Scientist: The target is Conjugal transfer protein: MNTYNNFTVKETNLLSIYMTGSKEGLLVAMNAALPFMEGEMRDFAARTLAKVGRMTEAEFTGLALYPADEV

The starting antibody Fv, numbered sequentially along each chain, is: VH: QVQLLQSGAELVRPGSSVKISCKASGYTSTVASDHWVKQRPGQGLEWIGQIIPDFGLTHYNGNFRDKATLTADKSSSTAYMHLSSLTSEDSAVYFCARRPQGRVYFSYWGQGTLVTVSA VL: DIQMTQSPASLSVSVGETVTITCRASENIEKSLIWYQQKQGKSPQLLVYAASKLADGVPSRFSGSGSGTQYSLKINSLQSEDFGSYYCQHNFGLSYTFGAGTKLEIK

Co-folded model of the target and the binder:
Amino acid sequence: MNTYNNFTVKETNLLSIYMTGSKEGLLVAMNAALPFMEGEMRDFAARTLAKVGRMTEAEFTGLALYPADEV
Amino acid sequence: QVQLLQSGAELVRPGSSVKISCKASGYTSTVASDHWVKQRPGQGLEWIGQIIPDFGLTHYNGNFRDKATLTADKSSSTAYMHLSSLTSEDSAVYFCARRPQGRVYFSYWGQGTLVTVSA
Amino acid sequence: DIQMTQSPASLSVSVGETVTITCRASENIEKSLIWYQQKQGKSPQLLVYAASKLADGVPSRFSGSGSGTQYSLKINSLQSEDFGSYYCQHNFGLSYTFGAGTKLEIK
Repeated sequence: MNTYNNFTVKETNLLSIYMTGSKEGLLVAMNAALPFMEGEMRDFAARTLAKVGRMTEAEFTGLALYPADEV
Repeated sequence: QVQLLQSGAELVRPGSSVKISCKASGYTSTVASDHWVKQRPGQGLEWIGQIIPDFGLTHYNGNFRDKATLTADKSSSTAYMHLSSLTSEDSAVYFCARRPQGRVYFSYWGQGTLVTVSA
Repeated sequence: DIQMTQSPASLSVSVGETVTITCRASENIEKSLIWYQQKQGKSPQLLVYAASKLADGVPSRFSGSGSGTQYSLKINSLQSEDFGSYYCQHNFGLSYTFGAGTKLEIK
């Protein structure tokens, strides 16, 4: 069954850049990256990060962050 | 097939610098990050650092902060590593590796570039 | 930076034996752990990611396990093609630090 935390395509694309094997690892990576982002992208990233931060590890693990296809 | 092709071997003198390139060919997934790895003869793998091309973000192993500089050219799908102030300790094979978006591991590796620093 | 302590540094074993290689992280890495195999003169090859997930095409005699700070790679019924070097790597946050490696040699 779906979780209550639906992410948009734009949000999942961002998370896939910083994806590790854990929620805490992703939070560390994105927080370190925020100062290097500009304007609207920084605001978007900060909101996405806050959304992830409100999830439990179980909810995060259930998130369908599909890997990019290898061709 | 995706391939990472690195520039050729370098024989250089102490105190000089070298720039190694790593070019992707074939159809590729969108890049999340490009990484560089050092391996001295008979030694283990040592992570140097990464670049996230979309943001120009670099992050380095502290041992390489004053040694390596990573850049990328998204339009040519090429990553670069510049090594400065070379000493004999820098003689090694250097690998590039690519992590596509959505992967947590290095999906593609270059063939390695041998750098020999000799007086 | 998170330190990775990999052991043993080398093993001399026979075909058919079972081998366990361990990695300890200086902090909880939340299963953000990868295992690579490297043959002499070649680039590393992925074996395991997310501590326990086997990469496509990797034989089932390989398995990864662990959580927190303690992780292991197990090779059951070692084959002649399994000799080489093995490395753990954490990918917690922005750093991708390797363990020192384990050289697996024929006894």

Colleague: All structures, and all verdicts on whether binding strengthens, weakens or holds, are computed rather than measured.

Scientist: With H: and L: marking the binder's heavy and light chains, and target residues unprefixed, what does H:p.Ser107Arg do?

Colleague: Predicted affinity is essentially unchanged. In CDR-H3, serine has no stable contact, while arginine forms a salt bridge with Glu70. Other contacts shift, and L:Ser32 loses its hydrogen bond to Ser22, perhaps offsetting the new charge pair. The starting design remains the incumbent, the best so far.

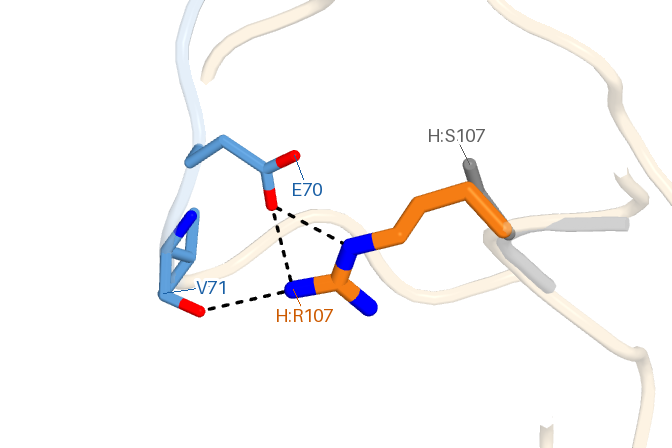
H:p.Ser107Arg near Glu70 and Val71, with the old side chain gray, the new one orange and target residues blue. In every panel, a dashed line is a polar contact in that particular model; the description keeps to bonds found in a majority of the models.

Scientist: What about H:p.Tyr108Lys?

Colleague: It is computed to be neutral. The CDR-H3 tyrosine rests against Glu70, whereas lysine finds no lasting partner despite its complementary charge. The L:Ser32 bond to Ser22 also disappears. The incumbent stays.

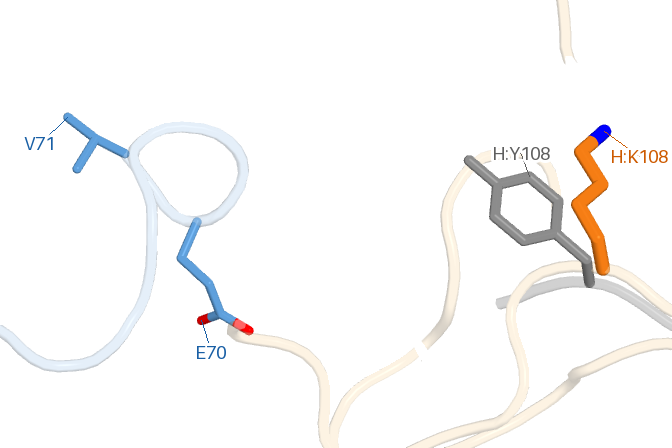
H:p.Tyr108Lys beside Glu70 and Val71.

Scientist: How does L:p.Leu94Ile fare?

Colleague: Predicted affinity rises, and this variant becomes the incumbent. In CDR-L3, leucine touches Ala29 and Ala32 on a target helix; isoleucine keeps both and adds Tyr18 and Ala33. Branching nearer the backbone may fit this surface of small, nonpolar side chains more closely. H:His59 also gains a hydrogen bond to Tyr18 and contact with Ala33, although some other heavy-chain packing is lost.

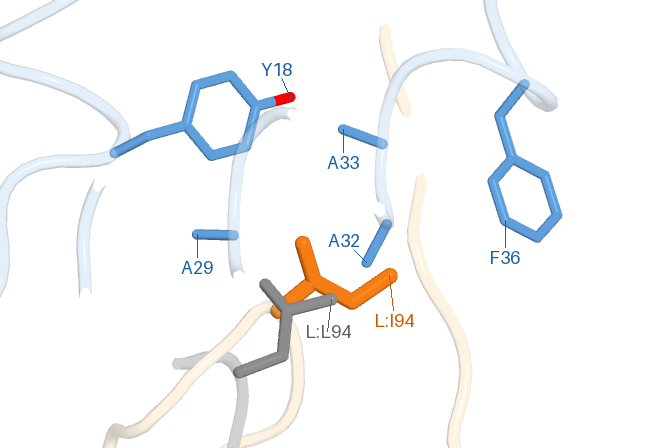
L:p.Leu94Ile among Tyr18, Ala29, Ala32, Ala33 and Phe36.

Scientist: And H:p.His59Arg?

Colleague: That variant is a far poorer predicted binder and is dropped. The CDR-H2 histidine hydrogen-bonds to Tyr18 while lying against Ala33 and Phe36. With arginine, the complex cannot be placed reliably, so its contacts are unknown. A long, charged side chain may be unable to replace the compact ring.

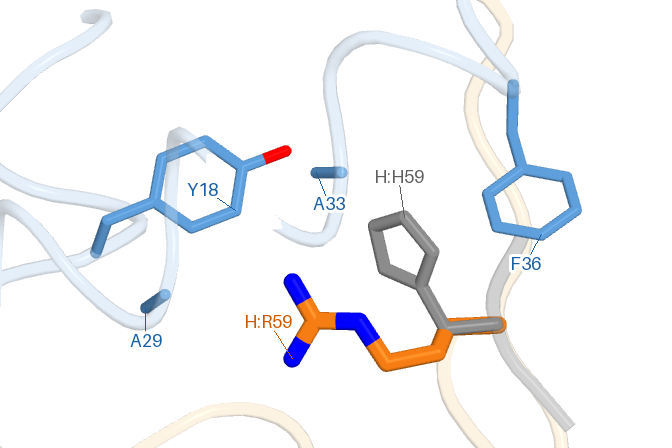
H:p.His59Arg with Tyr18, Ala29, Ala33 and Phe36.

Scientist: What happens with H:p.Gln101Gly?

Colleague: The swap is computed to be favorable and is carried forward. Glutamine's hydrogen bond to Ser16 goes, and the CDR-H3 glycine only grazes Ser16, Ile17 and Leu65 through Pro67. Asp69 loses a salt bridge with H:Arg103, but also a potentially repulsive approach to L:Asp56. That relief, or greater backbone freedom, might help; the contacts alone do not explain the gain.

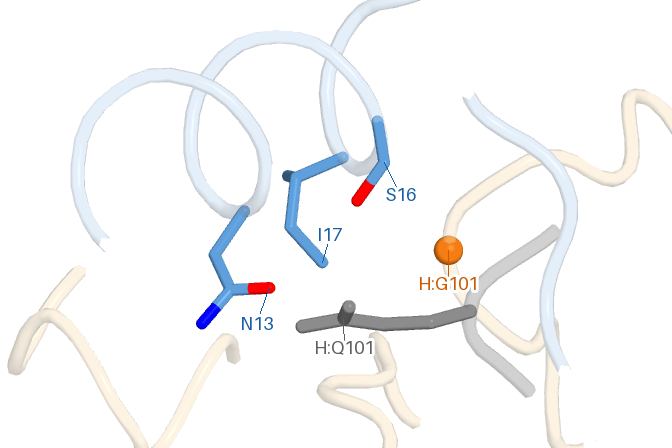
H:p.Gln101Gly near Asn13, Ser16 and Ile17.

Scientist: In the same loop, what does H:p.Val104Ala give?

Colleague: The variant is about as likely to bind, by the model. Valine sits against Thr20, which the shorter alanine hardly reaches. L:Asn91 picks up contact with Thr20, possibly compensating, while H:Arg103 loses its salt bridge to Glu70. Valine stays.

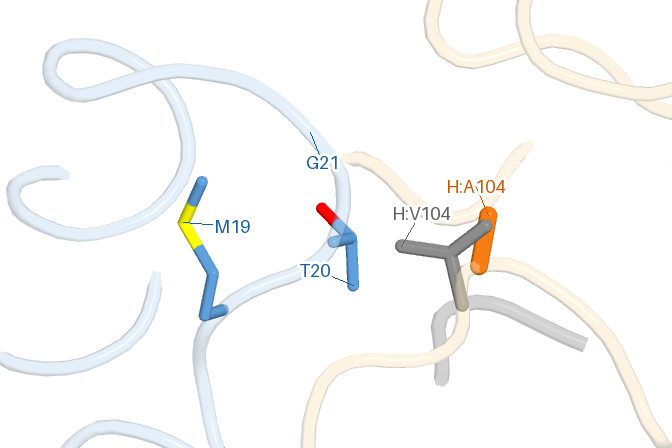
H:p.Val104Ala beside Met19, Thr20 and Gly21.

Scientist: How about L:p.Phe92Tyr?

Colleague: It ties with the incumbent by the score and is not kept. In CDR-L3, phenylalanine covers Gly25 and Val28. Tyrosine retains only Val28, and its hydroxyl gains no hydrogen bond to the target.

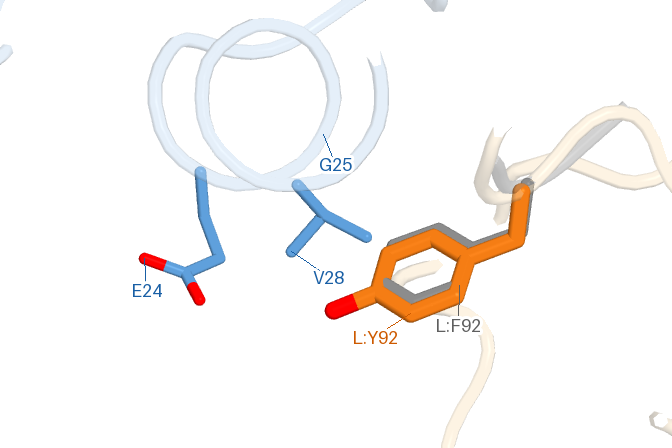
L:p.Phe92Tyr with Glu24, Gly25 and Val28.

Scientist: What comes of H:p.His59Val?

Colleague: Predicted affinity falls sharply, so histidine stays. Valine's side chain cannot hydrogen-bond to Tyr18, loses Ala33 and merely brushes Phe36. H:Ile52 also leaves Tyr18, and new contacts elsewhere, including Glu70 and Val71, do not compensate. Together with the arginine result, this suggests the site needs histidine's combination of ring shape and hydrogen bonding.

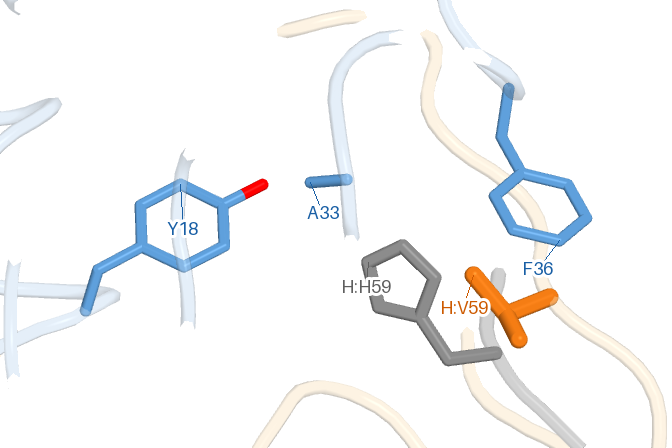
H:p.His59Val near Tyr18, Ala33 and Phe36.

Scientist: And the pair H:p.Arg103Lys/L:p.Glu30Asn?

Colleague: Together they are computed to be neutral, and neither is retained. In CDR-H3, arginine's packing and salt bridge with Glu70 give way to a lysine bridge with Asp69. In CDR-L1, asparagine removes a negative charge near Glu24 but gives up glutamate's packing there, only skimming Ser22 and Glu24. Gains and losses may cancel.

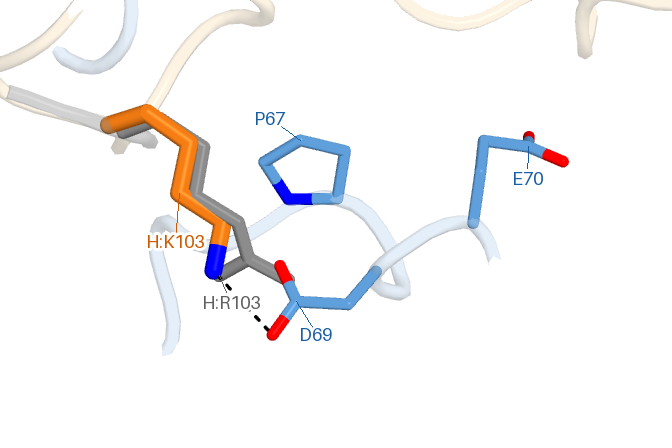
H:p.Arg103Lys with Pro67, Asp69 and Glu70.

Scientist: What does H:p.Gly102Arg/L:p.Ser32Tyr do?

Colleague: Predicted affinity holds about level. The CDR-H3 arginine preserves glycine's backbone hydrogen bond with Ser16, leans on Ser16 and Leu65, and bonds to the Ala64 backbone. In CDR-L1, serine scarcely reaches Thr20, whereas tyrosine covers Thr20, Gly21 and Gly25 and hydrogen-bonds to Ser22 and Gly25. However, H:His59 loses Phe36 and L:Phe92 loses Gly25. Those losses, or the cost of burying polar groups, may absorb the benefit. The incumbent stands.

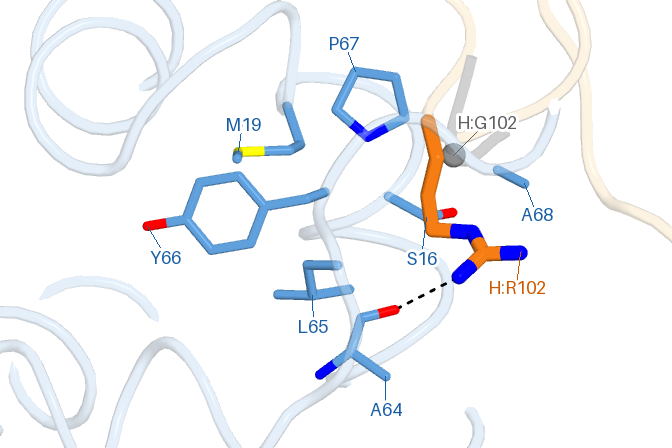
H:p.Gly102Arg near Ser16, Met19 and Ala64 through Ala68.

Scientist: How does L:p.Gly93Arg compare?

Colleague: It makes a comparable predicted binder, so glycine remains. This CDR-L3 position goes from faint contact with Thr20, Val28 and Ala29 to packing against Val28 and Ala32. In a possible trade-off, H:Ile52 leaves Tyr18 and L:Phe92 leaves Gly25.

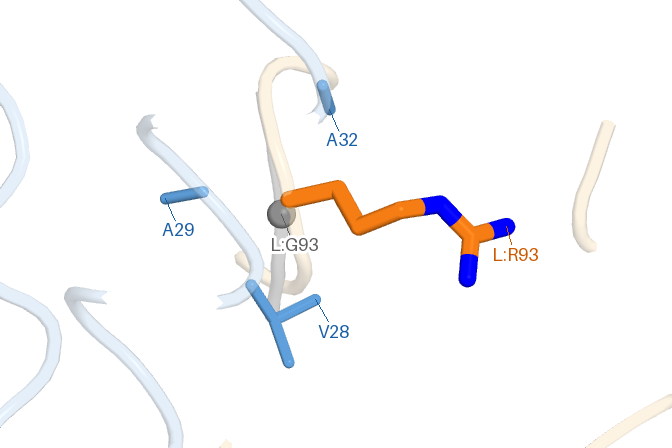
L:p.Gly93Arg beside Val28, Ala29 and Ala32.

Scientist: Next door, what about L:p.Phe92Leu?

Colleague: It is neither superior nor inferior by the score, and is set aside. Like tyrosine, leucine keeps Val28 and loses Gly25, suggesting that nonpolar bulk against Val28 suffices without an aromatic ring.

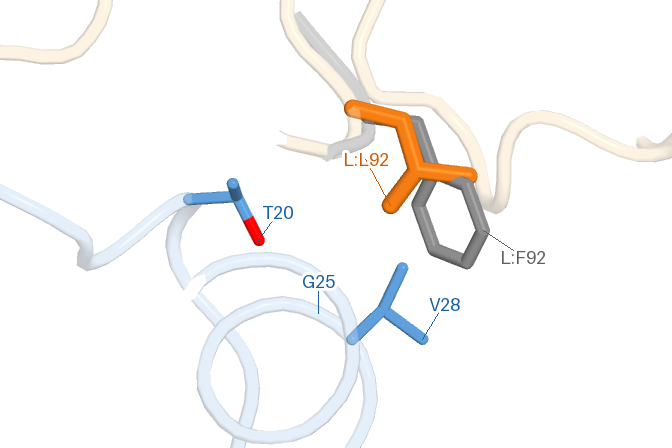
L:p.Phe92Leu with Thr20, Gly25 and Val28.

Scientist: And H:p.Phe55Tyr?

Colleague: Binding is about equally likely, by the model. The CDR-H2 phenylalanine touches Lys10, Asn13, Leu14, Ile17 and Met41. Tyrosine keeps Leu14 and Met41 and hydrogen-bonds to the Leu14 backbone, apparently exchanging broad packing for a polar contact. Among other shifts, H:Leu57 gains Phe36 while L:Ile94 loses Ala33 and Phe36. Phenylalanine stays.

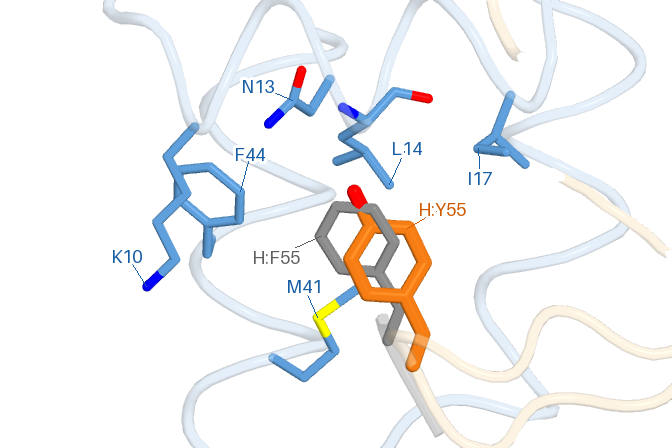
H:p.Phe55Tyr among Lys10, Asn13, Leu14, Ile17, Met41 and Phe44.

Scientist: What happens with H:p.Ala32Phe/L:p.Glu30Leu?

Colleague: The variant is a better predicted binder, and both swaps enter the incumbent. In CDR-H1, phenylalanine only grazes Ile17, as alanine does. In CDR-L1, leucine maintains packing against Glu24 without glutamate's like charge. H:Ser29 also gains Ala68, and H:Arg103 gains packing and a salt bridge with Asp69, while L:Phe92 loses Gly25. Removing repulsion while keeping contact, which asparagine does not achieve, is a plausible reason, but neither swap is tested alone.

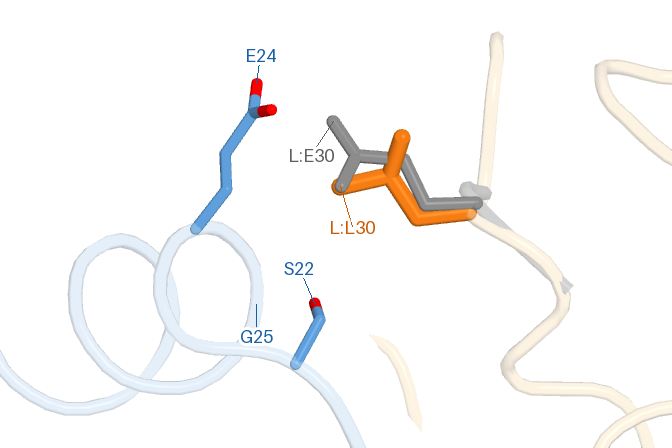
L:p.Glu30Leu near Ser22, Glu24 and Gly25.

Scientist: How does L:p.Ser32Gly fare?

Colleague: Predicted affinity hardly moves, and serine is retained. Its marginal contact with Thr20 vanishes with glycine, while L:Asn91 gains Thr20 and H:Arg103 loses packing against Asp69. The serine side chain seems to contribute little.

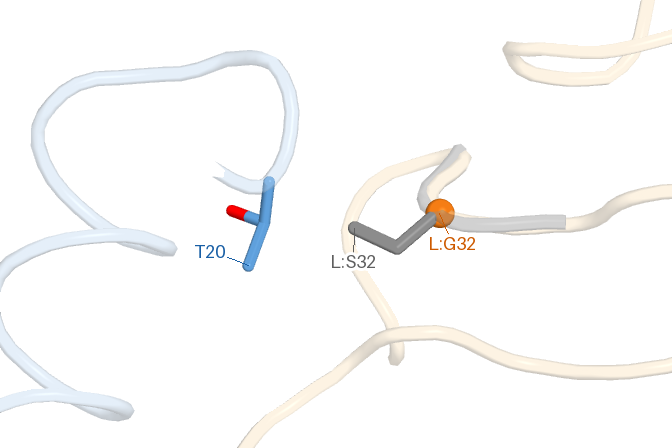
L:p.Ser32Gly beside Thr20.

Scientist: Which design is best overall?

Colleague: The incumbent carrying H:p.Ala32Phe/H:p.Gln101Gly/L:p.Glu30Leu/L:p.Leu94Ile is a far better predicted binder than the start, with a confidently modelled interface. Its sequence is: VH: QVQLLQSGAELVRPGSSVKISCKASGYTSTVFSDHWVKQRPGQGLEWIGQIIPDFGLTHYNGNFRDKATLTADKSSSTAYMHLSSLTSEDSAVYFCARRPGGRVYFSYWGQGTLVTVSA VL: DIQMTQSPASLSVSVGETVTITCRASENILKSLIWYQQKQGKSPQLLVYAASKLADGVPSRFSGSGSGTQYSLKINSLQSEDFGSYYCQHNFGISYTFGAGTKLEIK

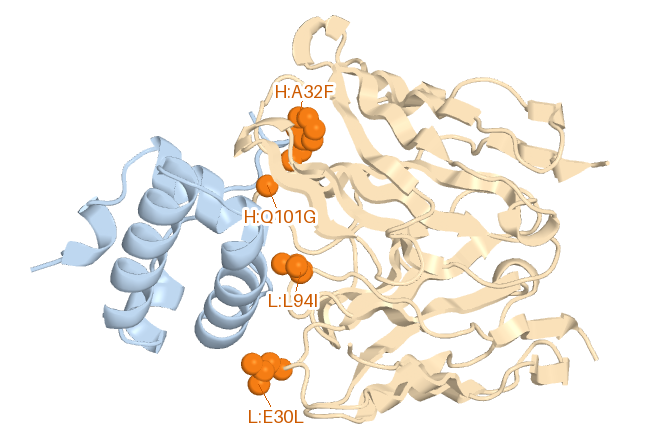
The final complex, with the target pale blue, the binder pale orange and side chains that differ from the start as orange spheres.

Scientist: What does this target want from a binder?

Colleague: The predictions favor keeping H:His59, which hydrogen-bonds to Tyr18 and meets Ala33 and Phe36. Around it they favor nonpolar side chains: L:Ile94 rather than leucine against Tyr18, Ala32 and Ala33, H:Ile52 and H:Leu57 at Tyr18, an aromatic ring like H:Phe55 at Leu14 and Met41, and bulk like L:Phe92 at Val28.

In CDR-H3, they favor H:Gly101 over glutamine, within a loop that hydrogen-bonds to the backbone of Ser16, Ile17 and Ala68 and offers positive H:Arg103 to Asp69 and Glu70. Uncharged L:Leu30 beside Glu24 is favored in combination with H:Phe32.

Above all, they argue against replacing H:His59 with arginine or valine. They also discourage adding contacts for their own sake, since extra salt bridges or bulk bring no clear predicted gain in variants that give up existing packing.